Scientist: The target is a bacterial plasmid stabilization protein: MSPRQIDVHPEAVAEARAAAQWYRERSALATDAFLAELDRAVERITENPEMYPRYVRGTRRYLLQRFPFYLVYREVSGKLEVVAIAHGRRKPGYWKRRIA

The starting antibody Fv is: VH: EVQLVESGGGVVQPGGSLRLSCAASGFTVGSYSMHWVRQAPGKGLEWVSVILNGSSNSYYADSVKGRFSISRDDSKNSLYLQMNSLRTEDTALYYCAKSLHGRYFLYLDGGFGMDVWGQGTTVTVSS VL: QSVLTQPPSASGTPGQRVTISCSGSSSNIGGNDVNWYQQLPGTAPKLLIYSNNKRPSGVPDRFSGSKSGTSASLAISGLQSEDEADYYCAALDGNFVLVFGGGTKLTVL

Colleague: All structures and outcomes here come from computed predictions, not measurements.

Scientist: Numbering each chain sequentially, with target residues unprefixed, H:R103 in CDR-H3 rests against D39. Tell me whether H:R103G affects binding.

Colleague: It seems to: predicted binding improves greatly, so we keep it. Glycine only grazes D39, and the binder shifts, losing hydrogen bonds to I6 and D7. A small, flexible residue may let the loop settle better.

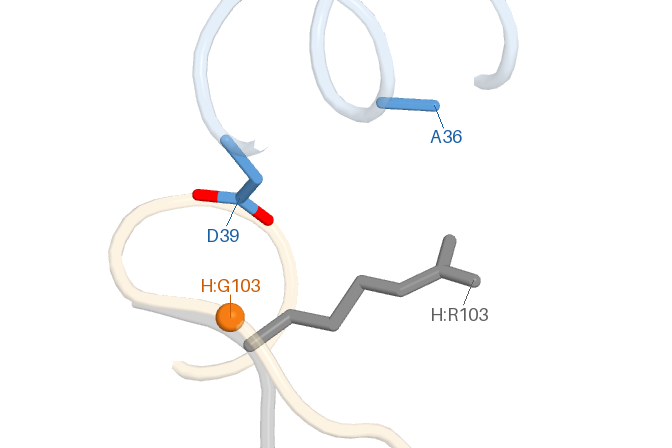
H:R103G near A36 and D39, with the old side chain gray, the new orange and target residues blue. In every panel, a dashed line is a polar contact in that particular model; the text counts only contacts that most of the models share.

Scientist: L:F96 in CDR-L3 brushes V13. Would L:F96Y be considered affinity-maturing?

Colleague: No, it erodes predicted affinity. Tyrosine still just brushes V13, so contacts don't explain the loss.

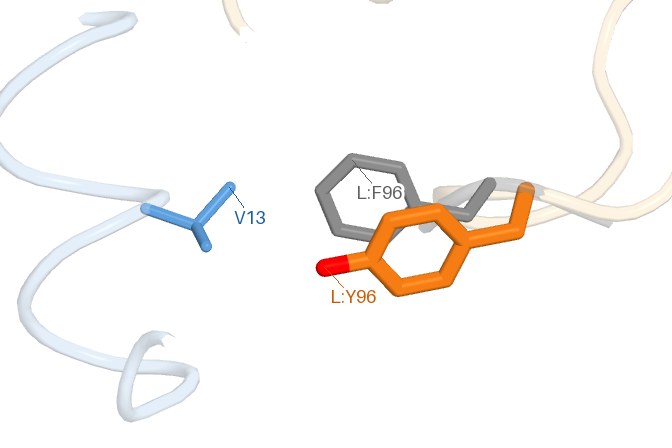
L:F96Y beside V13.

Scientist: H:G102 in CDR-H3 grazes D39. Could H:G102S weaken the interaction?

Colleague: Yes, it is predicted to weaken it sharply. Serine makes no lasting contact, though H:N57 gains one with D7. Perhaps the loop needs glycine's backbone freedom.

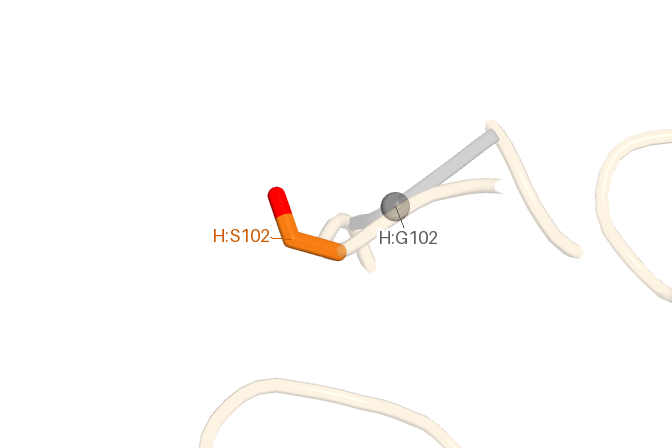
A close-up of H:G102S.

Scientist: H:S56 in CDR-H2 lightly touches P3, R4 and Q5. Tell me whether H:S56W affects binding.

Colleague: It seems to: modelled binding weakens. Tryptophan lies against Q5, but a bulky ring may suit this polar stretch poorly.

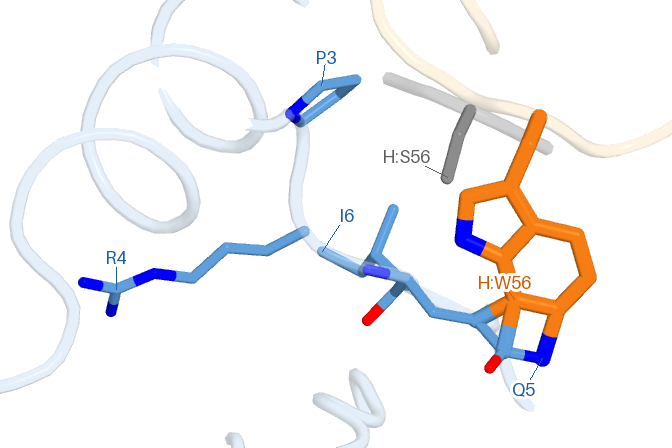
H:S56W with P3, R4, Q5 and I6.

Scientist: H:F105 in CDR-H3 nestles among V8, A16, L38, D39, V42 and I85, its backbone hydrogen-bonded to D39. Would H:F105T mature affinity?

Colleague: No, predicted affinity falls steeply, and no reliable binding arrangement emerges. Threonine is probably too small and polar for this hydrophobic pocket.

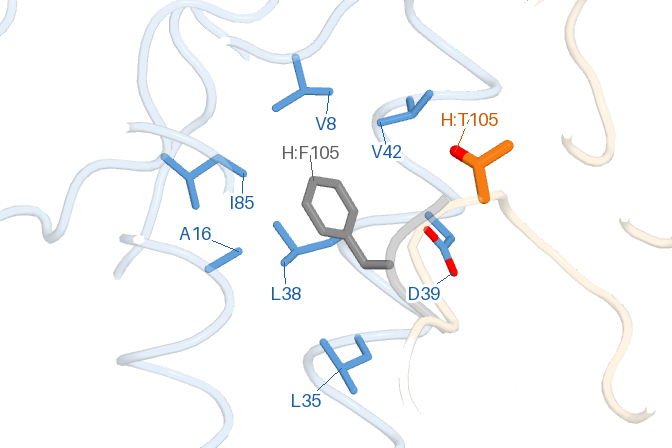
H:F105T laid onto the earlier pose, among V8, A16, L38, V42 and I85.

Scientist: H:Y104 contacts V8 and bonds to D39 through its backbone, while L:N32 in CDR-L1 hydrogen-bonds to R17. Could H:Y104W+L:N32R weaken the interaction?

Colleague: Yes, severely in the prediction, which cannot place this mutant with confidence. Tryptophan might crowd the site, or arginine might repel R17; their effects can't be separated.

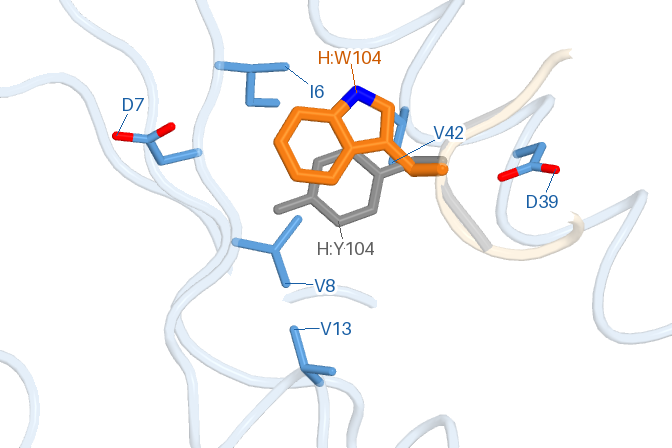
H:Y104W near V8, V13, D39 and V42.

Scientist: L:D33 in CDR-L1 has no stable target contact. Tell me whether L:D33Y affects binding.

Colleague: It seems to: computed binding improves, and the mutation stays. Tyrosine hydrogen-bonds to R24, probably because it reaches farther than aspartate.

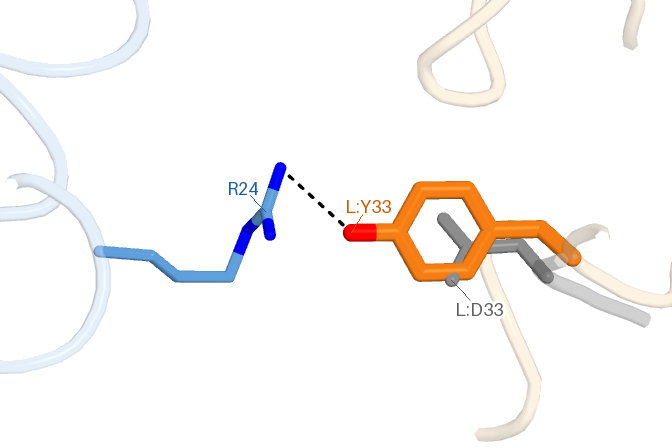
L:D33Y beside R24.

Scientist: H:L106 in CDR-H3 touches L35, A36 and D39, with a backbone bond to D39, and L:N32 still bonds to R17. Would H:L106K+L:N32D mature affinity?

Colleague: Yes, predicted affinity rises, and both carry forward. Lysine retains L35, A36 and the backbone bond, while L:D32 forms a salt bridge with R17. H:Y104 gains a hydrogen bond to V8, and H:F105 loses its packing against D39. The charge pairing plausibly helps, but neither mutation is tested alone.

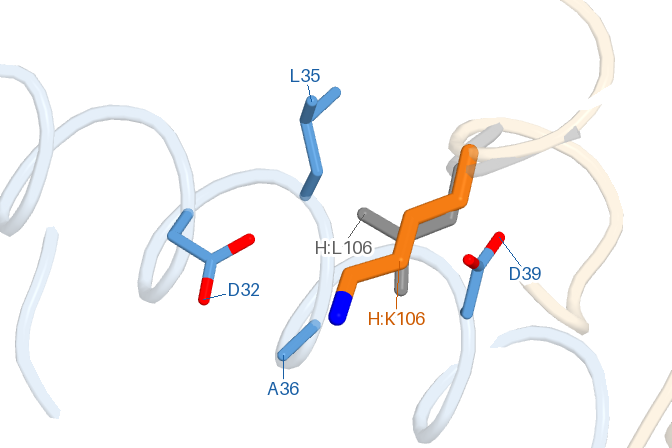
H:L106K with the target's D32, L35, A36 and D39.

Scientist: H:S56 still skims P3, R4 and Q5. Could H:S56T weaken the interaction?

Colleague: Yes, it is expected to. Threonine makes the same faint contacts, while H:N57 loses Q5 and H:F105 regains packing against D39. The added methyl may nudge CDR-H2 unfavorably.

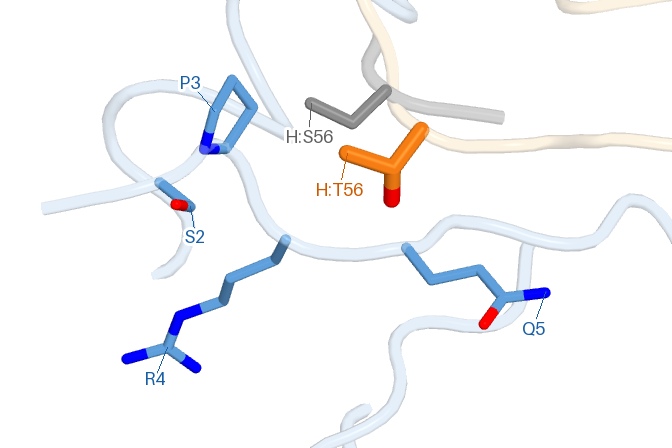
H:S56T near S2, P3, R4 and Q5.

Scientist: H:D109 in CDR-H3 forms a salt bridge with R24 and touches L35. Tell me whether H:D109L affects binding.

Colleague: It seems to: predicted binding improves, making this the best design so far. Leucine contacts A16, R17 and L35, and its backbone bonds to R24. The binder shifts, trading hydrogen bonds from H:N57 and H:Y104 for ones from H:G54 and H:S55 along I6 and D7. Covering nonpolar surface apparently outweighs the salt bridge.

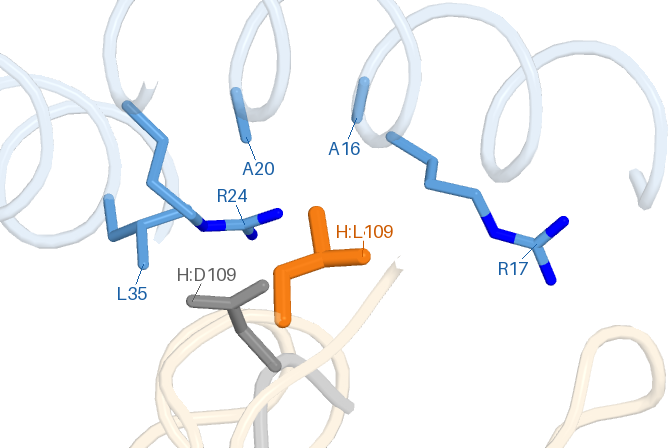
H:D109L among A16, R17, A20, R24 and L35.

Scientist: H:F105 still fills its pocket and bonds to D39. Would H:F105P be affinity-maturing?

Colleague: No, computed affinity drops drastically, with no dependable placement on the target. Proline lacks both the aromatic ring and a backbone NH to donate to D39, which may explain it.

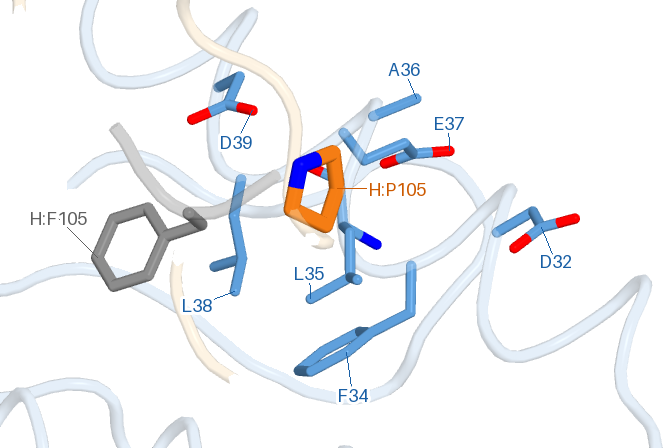
H:F105P laid onto the earlier pose, near L35, A36, L38 and D39.

Scientist: H:S56 now hydrogen-bonds to D7, H:F105 occupies its pocket, and L:Y33 touches and bonds to R24. Could H:S56T+H:F105Y+L:Y33F weaken the interaction?

Colleague: Yes, the predicted loss is large. H:T56 and L:F33 lose those hydrogen bonds, and H:S55 loses its own. H:Y105 keeps the pocket contacts, but may bury a hydroxyl among nonpolar groups. Any of the three could contribute.

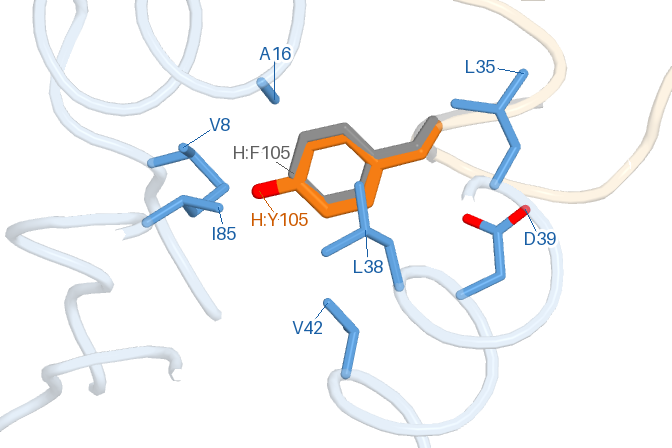
H:F105Y among V8, A16, L38, V42 and I85.

Scientist: H:N53 in CDR-H2 and H:Y107 in CDR-H3 lack persistent contacts, while the backbone of L:G31 in CDR-L1 bonds to Q21 and R24. Tell me whether H:N53A+H:Y107A+L:G31S affects binding.

Colleague: It seems to: modelled binding improves, and all three stay. Serine keeps the R24 bond and rests against Q21 instead of bonding to it. H:Y104 gains packing with V13, and H:K106 with L35 and D39, although some polar contacts elsewhere disappear. The loops may fit more snugly, but no single mutation can take credit.

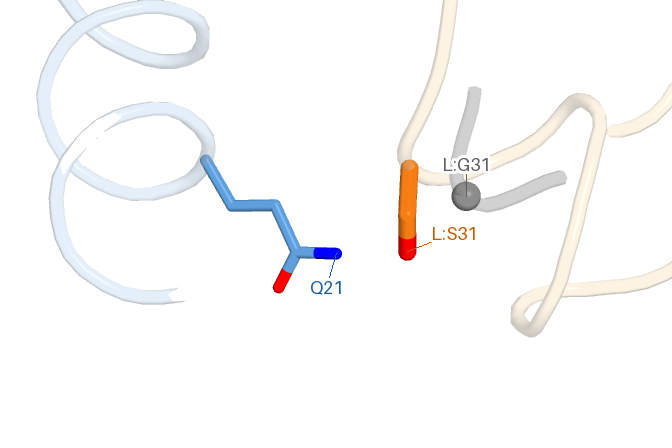
L:G31S beside Q21.

Scientist: H:S55 skims Q5, I6 and D7, H:G102 grazes D39, and H:K106 lies against L35, A36 and D39. Would H:S55T+H:G102S+H:K106I mature affinity?

Colleague: No, it erodes predicted affinity. Threonine contacts I6 and isoleucine preserves lysine's contacts, but H:S102 holds none and H:G54 loses its bond to I6. H:G102S is a suspect, having hurt alone earlier.

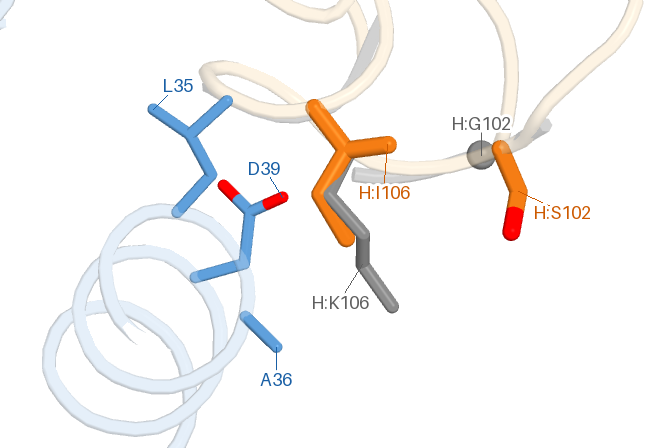
H:K106I+H:G102S with L35, A36 and D39.

Scientist: H:F105 remains against V8, A16, L38, V42 and I85. Could H:F105L weaken the interaction?

Colleague: Yes, predicted binding is much weaker. Leucine reaches only V8 and V42, and both it and H:Y104 lose their backbone bonds to D39. Hydrophobicity alone seems insufficient without the ring's size and shape.

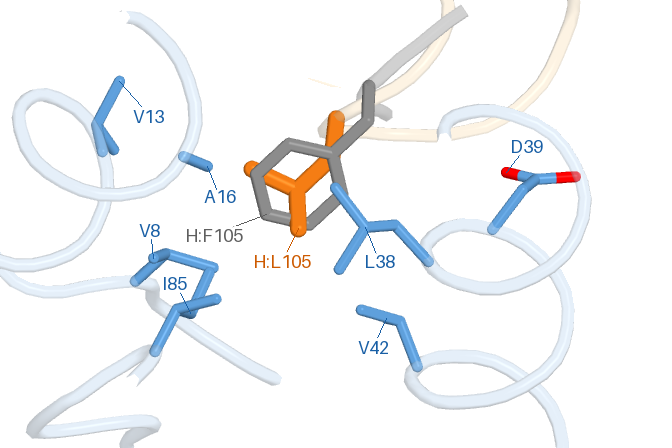
H:F105L among V8, A16, L38, D39, V42 and I85.

Scientist: H:G103 grazes D39, H:K106 contacts L35, A36 and D39, and L:F96 now rests on V13 and R17. Tell me whether H:G103E+H:K106G+L:F96R affects binding.

Colleague: It seems to: computed binding weakens greatly. Glutamate presses against D39, H:G106 keeps only its backbone bond, and arginine retains V13 but loses R17. Like-charge repulsion and lost packing could both contribute.

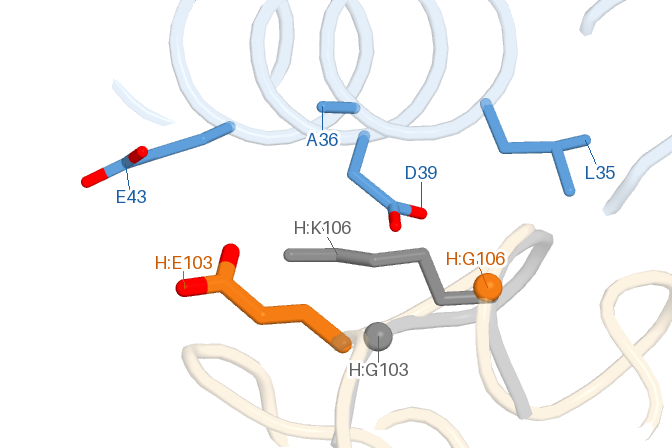
H:K106G+H:G103E with L35, A36, D39 and E43.

Scientist: H:N57 in CDR-H2 touches D7 and bonds to V8's backbone, while L:Y33 lies against R24. Would H:N57Y+L:Y33N be affinity-maturing?

Colleague: No, predicted affinity falls sharply. H:Y57 contacts D7 and P10 without the V8 bond, L:N33 hardly reaches R24, and L:S31 loses its R24 bond. Both regions probably loosen, in unknown proportions.

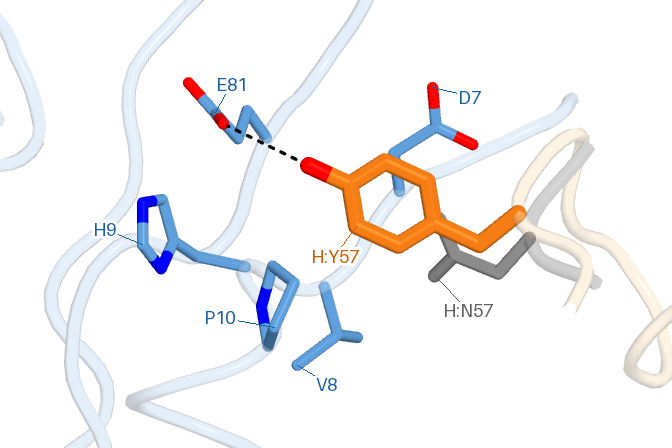
H:N57Y near D7, V8, H9 and P10.

Scientist: H:G110 in CDR-H3 brushes L35. Could H:G110D weaken the interaction?

Colleague: Yes, it is predicted to. Aspartate finds no stable target partner. H:K106 trades packing against A36 and D39 for a salt bridge with the target's D32, and L:D93 loses its bond to R17. The added side chain may disturb the loop.

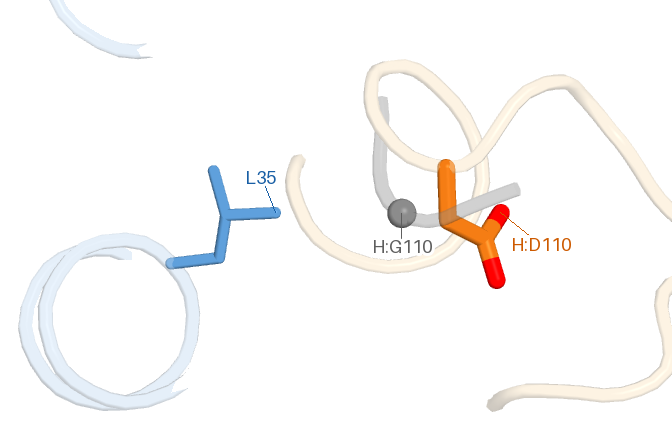
H:G110D beside L35.

Scientist: Which design is best overall?

Colleague: The one carrying H:N53A+H:R103G+H:L106K+H:Y107A+H:D109L+L:G31S+L:N32D+L:D33Y. It is predicted to bind far better than the start, with a confidently modelled interface: VH: EVQLVESGGGVVQPGGSLRLSCAASGFTVGSYSMHWVRQAPGKGLEWVSVILAGSSNSYYADSVKGRFSISRDDSKNSLYLQMNSLRTEDTALYYCAKSLHGGYFKALLGGFGMDVWGQGTTVTVSS VL: QSVLTQPPSASGTPGQRVTISCSGSSSNIGSDYVNWYQQLPGTAPKLLIYSNNKRPSGVPDRFSGSKSGTSASLAISGLQSEDEADYYCAALDGNFVLVFGGGTKLTVL

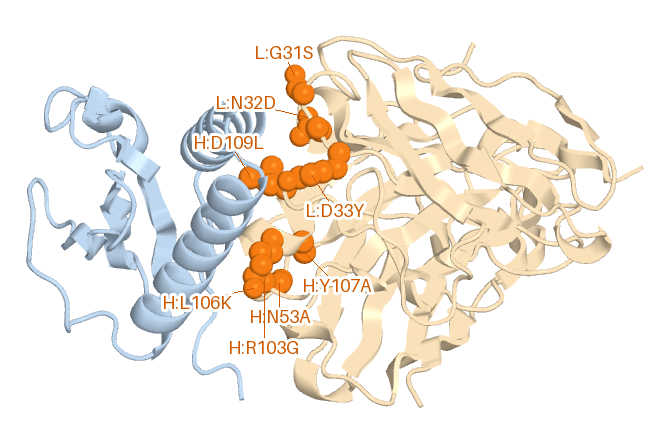
The final complex, with the target pale blue, the binder pale orange and side chains that differ from the start as orange spheres.

Scientist: What does this target want from a binder?

Colleague: The predictions favor phenylalanine at H:105 in the pocket formed by V8, A16, L38, V42 and I85, with the backbone of H:104 to H:106 bonding to D39. Around it, they favor glycine at H:102, H:103 and H:110, and nonpolar leucine at H:109 against A16 and L35.

The basic R17 and R24 appear to suit tyrosine at L:33, phenylalanine at L:96 and aspartate at L:32, though the last succeeds here only alongside lysine at H:106. Small polar H:S56 and H:N57 supply hydrogen bonds to D7 and V8.

The predictions argue against replacing H:F105, enlarging H:S56 or adding side chains to those glycines. Less certainly, since the evidence comes from combined mutations, they disfavor positive charge beside R17 and negative charge beside D39.